The target is a phage protein from Lachnospira, possibly a single domain of it.

Target sequence: MRVEFSNGNGKRVFISEVNNVDDAISDMSDYMENHRFNAMHMKARQLDNEWKIDVGSWTEFFYVSDYKDKDVDELKSALVEFNKYLQF

Starting minibinder sequence: SIEEALAAFRAEIESNPGMSQEEVEEKAREFMRRIRKEFPGASNEDLNRVIYAVAKIVFRHNRQQ

Structure prediction before any mutation:
């Protein structure tokens, strides 16, 4: 499972390659914690070959790809759970 | 400092892996209320960093069930 980031400049930055959904969310959370985000949520949209994850800015997205079929529903439900915690 | 308070929160949750999901979530809400009250001049940027850290701590705890 591959995690990338885009700040809207047309290029993707590699974040990590991980074996499960929880580590993907953890690595995205670490990236957000260590950077100057004004993000209010993590909302996923499934594209043909990847998930596009909106973090509440106009131009900033995470992309998750190279996942197995079994991870599709788990990523969605885990992001719903994580987004709930962003509201504390 | 906010960093010291966050470190204490992390240590509390991580030292109690058997804590229920409901209790961890309530402690996180209480922690965020305290941070907002004690640091009213904190920037949105600083508060967002704290929120991401707290969310990760709660998420990791609850996924270990």
């Amino acid at each position: 499972m591959r995690v990338e980031f885009s700040n809207g400049n047309g290029k993707r930055v590699f974040i990590s390659e991980v074996n499960n959904v929880d580590d993907a969310i953890s690595d995205m959370s670490d990236y957000m914690e260590n950077h100057r985000f004004n993000a209010m949520h993590m909302k996923a949209r499934q594209l043909d070959n990847e998930w596009k994850i909106d973090v509440g800015s106009w131009t900033e997205f995470f992309y998750v790809s190279d996942y197995k079929d079994k991870d599709v529903d788990e990523l969605k439900s885990a992001l719903v759970e994580f987004n709930k915690y962003l509201q504390f | 400092s906010i960093e010291e308070a966050l470190a204490a929160f992390r240590a509390e949750i991580e030292s109690n892996p058997g804590m229920s999901q409901e209790e961890v979530e309530e402690k996180a809400r209480e922690f965020m209320r305290r941070i907002r009250k004690e640091f009213p001049g904190a920037s949105n940027e600083d508060l967002n960093r704290v929120i991401y850290a707290v969310a990760k701590i709660v998420f990791r705890h609850n996924r270990q069930q």

All structures and binding outcomes here are computational predictions, and none has been measured.

## Variant 1

Q: What does K56→R, in the binder's third helix, do to the starting design?

A: The predicted effect is neutral. Arginine keeps lysine's salt bridge to target D30, adds one to E33 and lies against S26 and S29. Elsewhere, the binder gains contact with target M40, while binder Y52 loses a backbone hydrogen bond to target S29. The starting design remains the running best.

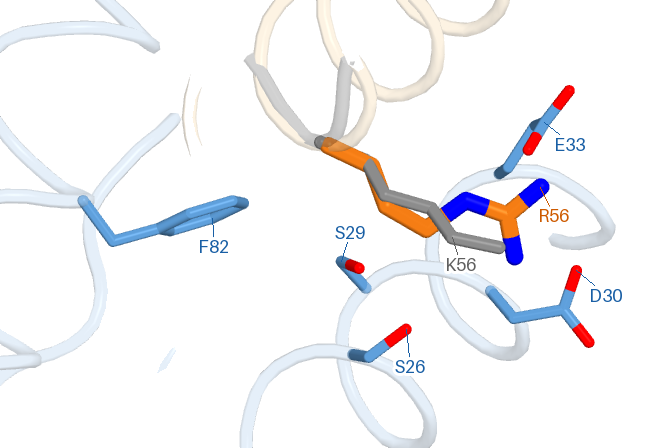
K56→R is shown with the old side chain in gray, the new one in orange and target S26, S29, D30, E33 and F82 in blue. Throughout, dashed lines are the polar contacts of just the one model drawn; a bond that most other predictions lack is treated as absent in the text.

## Variant 2

Q: How does R36→M, in the binder's second helix, fare?

A: It ranks about the same and is not kept. Binder R36 donates a hydrogen bond to the backbone of target F88, whereas methionine makes no lasting contact. That bond appears to be dispensable.

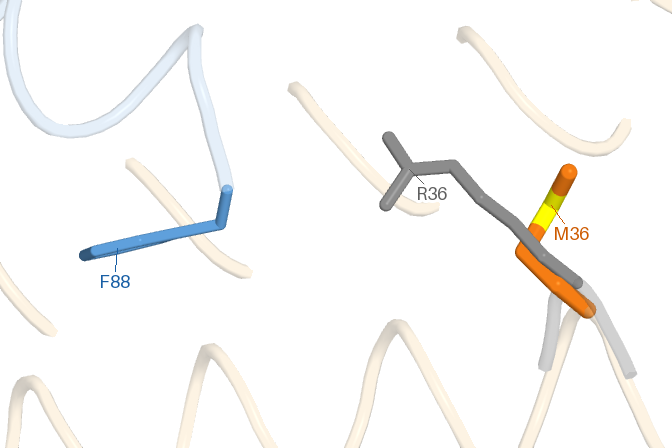
Binder R36→M is shown beside target F88.

## Variant 3

Q: What follows from E22→D/M32→I, both in the second helix?

A: Predicted affinity is essentially unchanged, so the pair is dropped. Binder position 22 has no stable contact with either acid in place. Isoleucine at 32 meets target F88 as methionine did, suggesting that either hydrophobic side chain suits this ring.

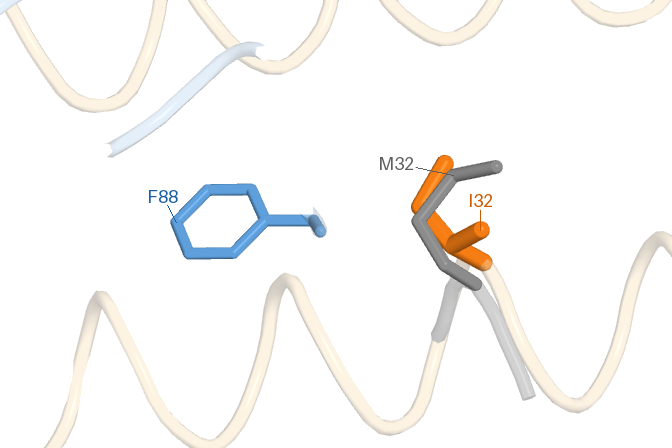
M32→I is shown with target F88.

## Variant 4

Q: Does N44→S, early in the third helix, change the ranking?

A: Not appreciably, and the running best stands. Both small polar side chains only graze target N38, so there is probably little to gain or lose.

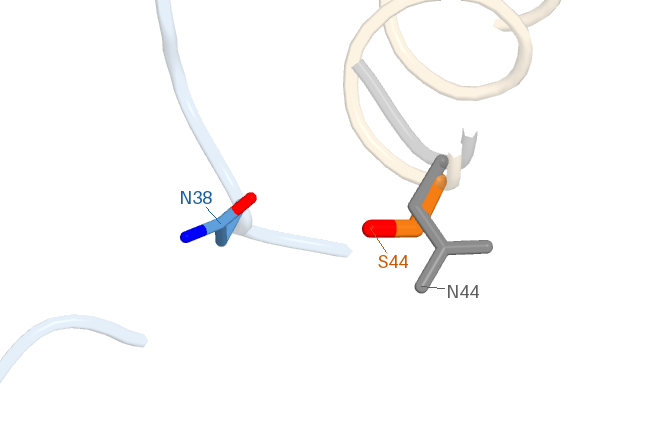
N44→S is shown near target N38.

## Variant 5

Q: What is the effect of placing tyrosines in the second and third helices with R36→Y/K56→Y?

A: The pair is expected neither to help nor to hurt, and is set aside. Binder Y36 gives up the hydrogen bond to target F88 and only brushes that residue. Binder Y56 trades the salt bridge with target D30 for a hydrogen bond to S26 and contact with F82, which may compensate.

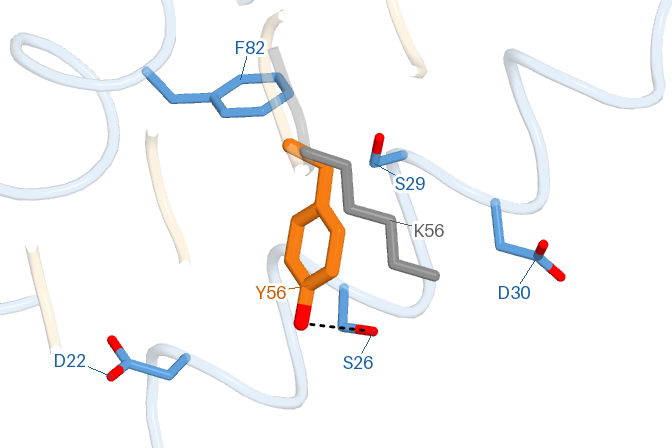
K56→Y is shown among target D22, S26, S29, D30 and F82.

## Variant 6

Q: How does A28→F, a much larger side chain in the second helix, compare?

A: It ranks level with the running best and is not adopted. Phenylalanine reaches target Y85 as well as F88, which alanine already touches. However, binder M32, V54 and V58 lose contact with F88, so the new ring seems to replace existing packing more than add to it.

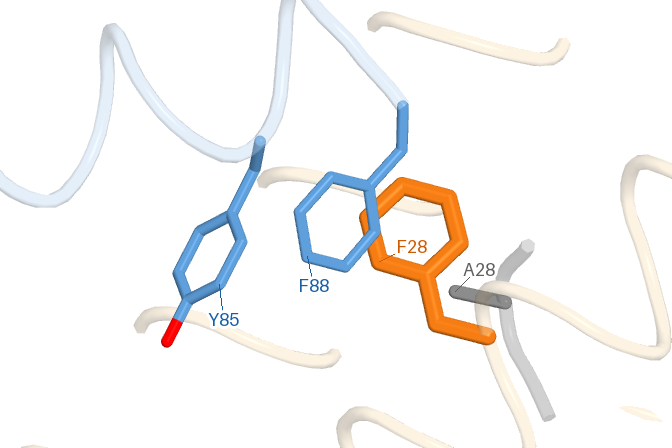
A28→F is shown with target Y85 and F88.

## Variant 7

Q: What happens when E45→D shortens an acidic side chain in the third helix?

A: No real change in affinity is expected, and glutamate stays. Either acid rests against target R36 and forms a salt bridge with it, so this pairing apparently tolerates the shorter reach.

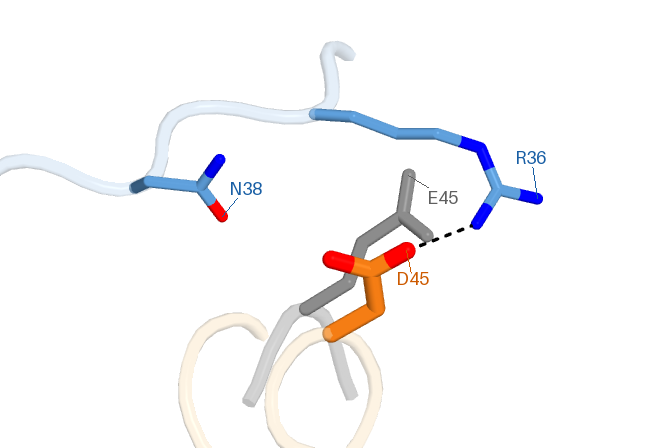
E45→D is shown beside target R36 and N38.

## Variant 8

Q: Where does V58→L, in the third helix, rank?

A: About even with the running best, which is retained. Leucine, like valine, offers a hydrophobic surface to target Y85 and F88. Nearby hydrogen bonds shift with no evident net benefit: binder Q21 gains one to target Y85, while binder N62 switches from Y85 to target E81.

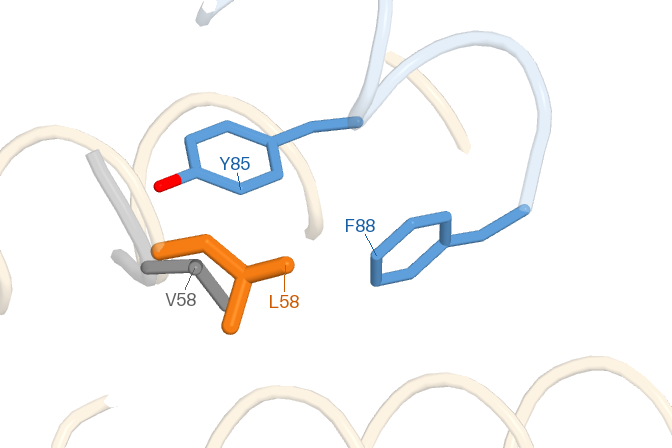
V58→L is shown against target Y85 and F88.

## Variant 9

Q: What does removing a positive charge with K56→L do?

A: The predicted effect is negligible, and lysine stays. Leucine loses the salt bridge to target D30 and settles against target S26 and F82. Since arginine, tyrosine and leucine all rank like lysine, position 56 seems able to use either the acidic or the nonpolar surface nearby.

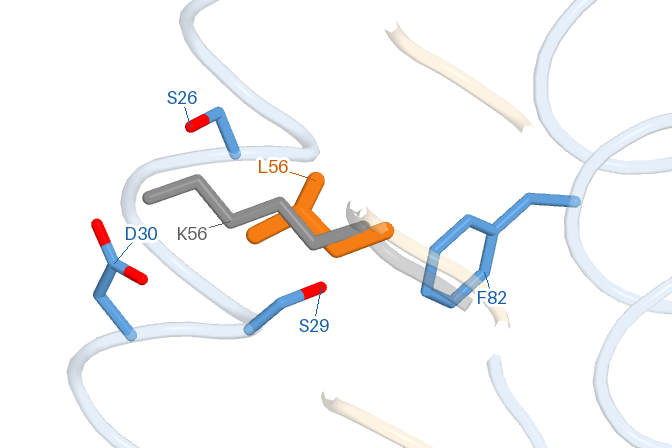
K56→L is shown with target S26, S29, D30 and F82.

## Variant 10

Q: How does the third helix respond to A55→V/R63→Y?

A: The pair is expected to reduce affinity sharply and is rejected. Binder R63 forms salt bridges with target D22, E74 and E81. Tyrosine hydrogen-bonds to E81 and touches target Y85, but offers these acids no countercharge.

Binder A55 sits against target F82 and Y85, and valine extends to L86 and F88, possibly crowding the site. Either substitution, or both, could cause the drop.

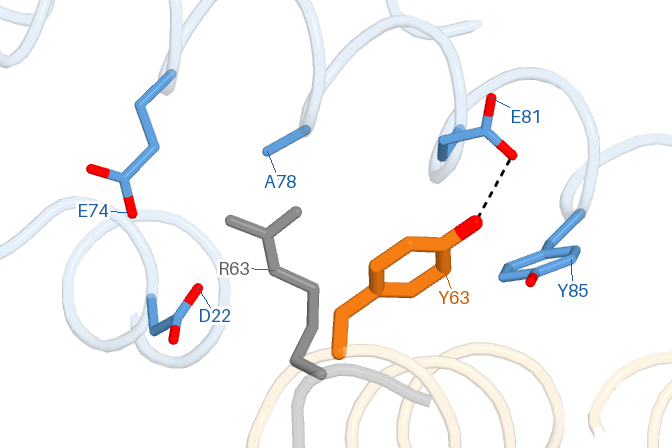
R63→Y is shown among target D22, E74, A78, E81 and Y85.

## Variant 11

Q: What is predicted for the charge reversal R63→E on its own?

A: It is expected to hurt, so arginine stays. The salt bridges to target D22, E74 and E81 vanish, and glutamate puts negative charge close to D22 and E81. Binder F59 also loses contact with E81. Attraction giving way to repulsion is the likely cause.

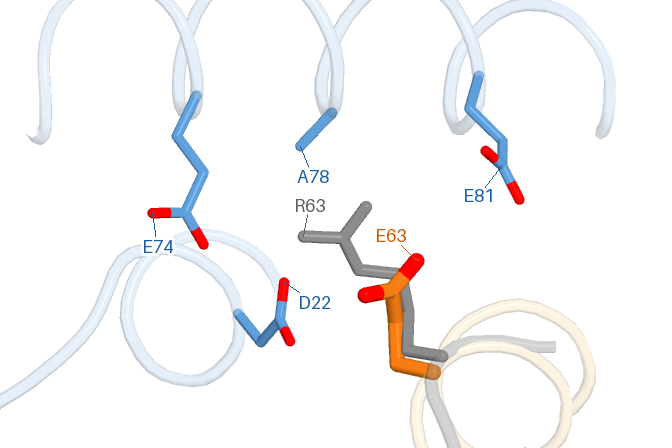
R63→E is shown with target D22, E74, A78 and E81.

## Variant 12

Q: How does A55→I fare as a single substitution?

A: It ranks worse and is discarded. Isoleucine adds target L86 and F88 to alanine's contacts with F82 and Y85. Meanwhile, binder Y52 loses its backbone hydrogen bond to target S29, and binder K56 and F59 no longer lie against target D30 and E81, respectively. A bulky, branched side chain may keep the helix from seating closely, which would also fit the variant containing V55.

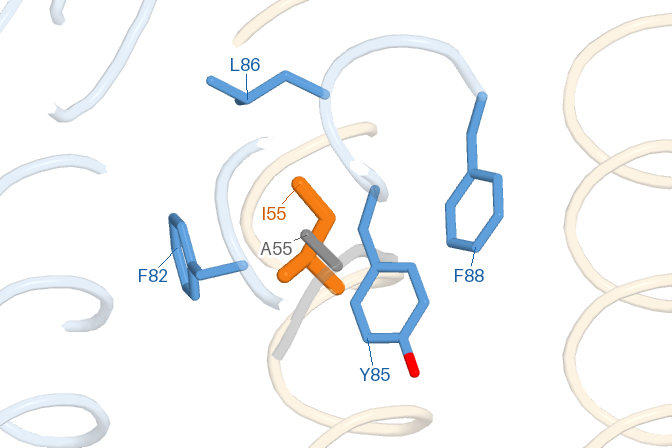
A55→I is shown among target F82, Y85, L86 and F88.

## Variant 13

Q: What comes of removing a methyl group from the second helix with A28→G?

A: The predicted effect is positive, and this variant becomes the running best. Alanine rests against target F88, whereas glycine hardly reaches it. The contacts do not explain the gain, particularly as glycine usually destabilizes helices and phenylalanine is tolerated here.

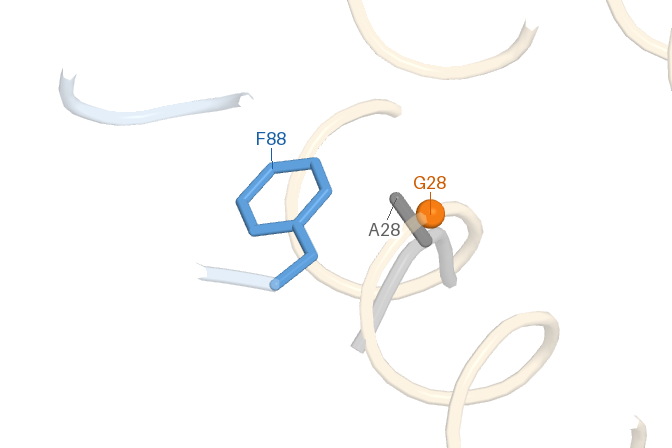
A28→G is shown next to target F88.

## Variant 14

Q: With G28 in place, what does E25→F/R63→E do?

A: It ranks far worse, and neither substitution is kept. In the second helix, binder F25 still touches target Y85 and F88 but cannot make glutamate's hydrogen bond to Y85. Binder E63 again forfeits arginine's salt bridges and sits near the like charge of target D22. R63→E probably contributes, given its earlier result, but E25→F has no separate test.

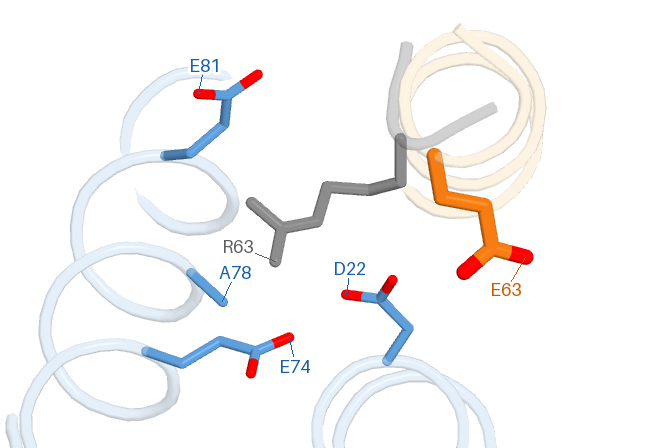
R63→E is shown near target D22, E74, A78 and E81.

## Variant 15

Q: How does K27→R/Y52→N, spanning the second and third helices, compare with the running best?

A: The pair is expected to enhance affinity, and both join G28 in the running best. Binder position 27 makes no stable target contact before or after. In the previous running best, binder Y52 spreads across target S29, M32, E33, M42, F82 and L86, with hydrogen bonds to S29 and the H41 backbone. The smaller asparagine instead touches target N38 and hydrogen-bonds to the backbone of A39.

Binder K56 gains a salt bridge to target E33, and binder R60 engages target S26 and D30, although binder E45, N48 and R49 lose contacts. A compact amide may suit the target's loop backbone and let the helix settle differently, but neither substitution can be credited alone.

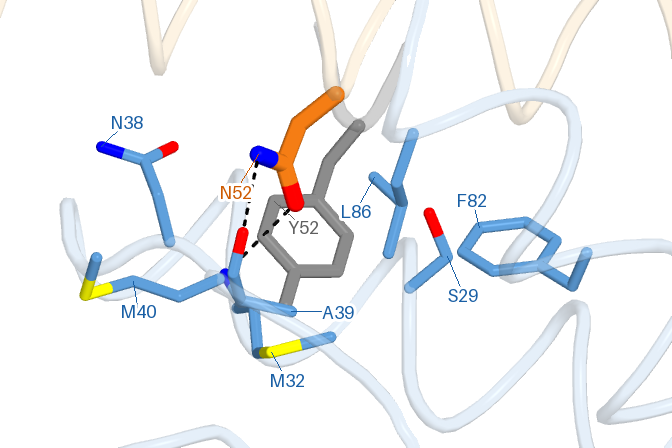
Y52→N is shown with target S29, M32, N38, A39, M40, F82 and L86.

## Variant 16

Q: What is the effect of N48→R, in the third helix?

A: It is expected to help and is carried forward. Asparagine only skims the target loop at N38, A39 and M40. Arginine lies along N38 and M40 and hydrogen-bonds to the backbone of target L86, so its length plausibly lets it span the gap from loop to helix. Binder N52 also gains packing against target A39, though binder E25 now sits near the like charge of target E81.

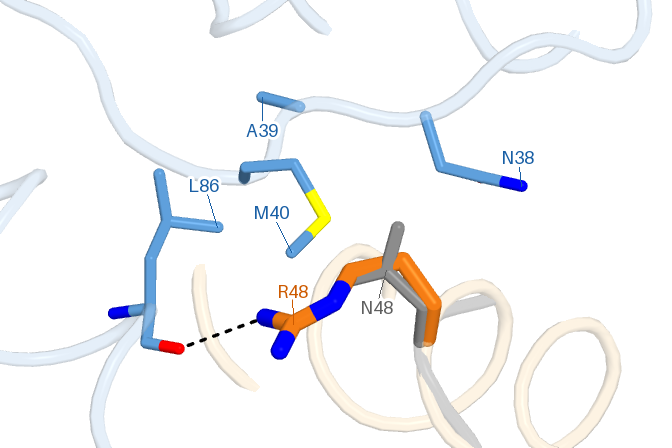
N48→R is shown beside target N38, A39, M40 and L86.

## The final design

The overall best carries K27→R/A28→G/N48→R/Y52→N. It ranks far better than the starting design, and its interface is predicted with confidence.

Final sequence: SIEEALAAFRAEIESNPGMSQEEVEERGREFMRRIRKEFPGASNEDLRRVINAVAKIVFRHNRQQ

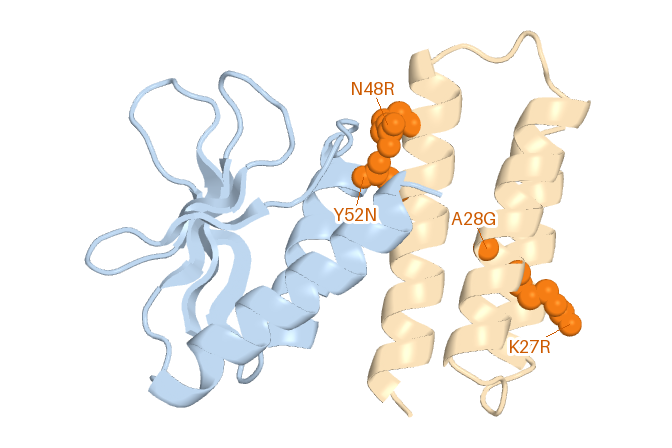
The whole final complex is shown with the target in pale blue, the binder in pale orange and the side chains that differ from the start as orange spheres.

## What this target wants from a binder

The predictions favor a helix that lays hydrophobic side chains against target F82, Y85, L86 and F88. Binder I51, V54, A55, V58 and F59 supply this surface, with R29 and M32 from the second helix also meeting F88. Several of these are never varied, so their importance is inferred from contacts alone. Small residues are favored at two binder positions: alanine at 55 and, for unclear reasons, glycine at 28.

Around this core, the predictions favor a positive side chain at binder position 63, facing target D22 and E81. At the target's N38 to M40 loop, they favor a long hydrogen-bond donor, arginine, at binder position 48. Asparagine at 52 is favored too, though only assessed together with R27. Binder positions 36 and 56 accept quite different chemistries, and conservative substitutions at 32, 44, 45 and 58 make little difference.

The changes to avoid are an acid at 63, probably any loss of positive charge there, and branched bulk at 55, even when it touches more of the target.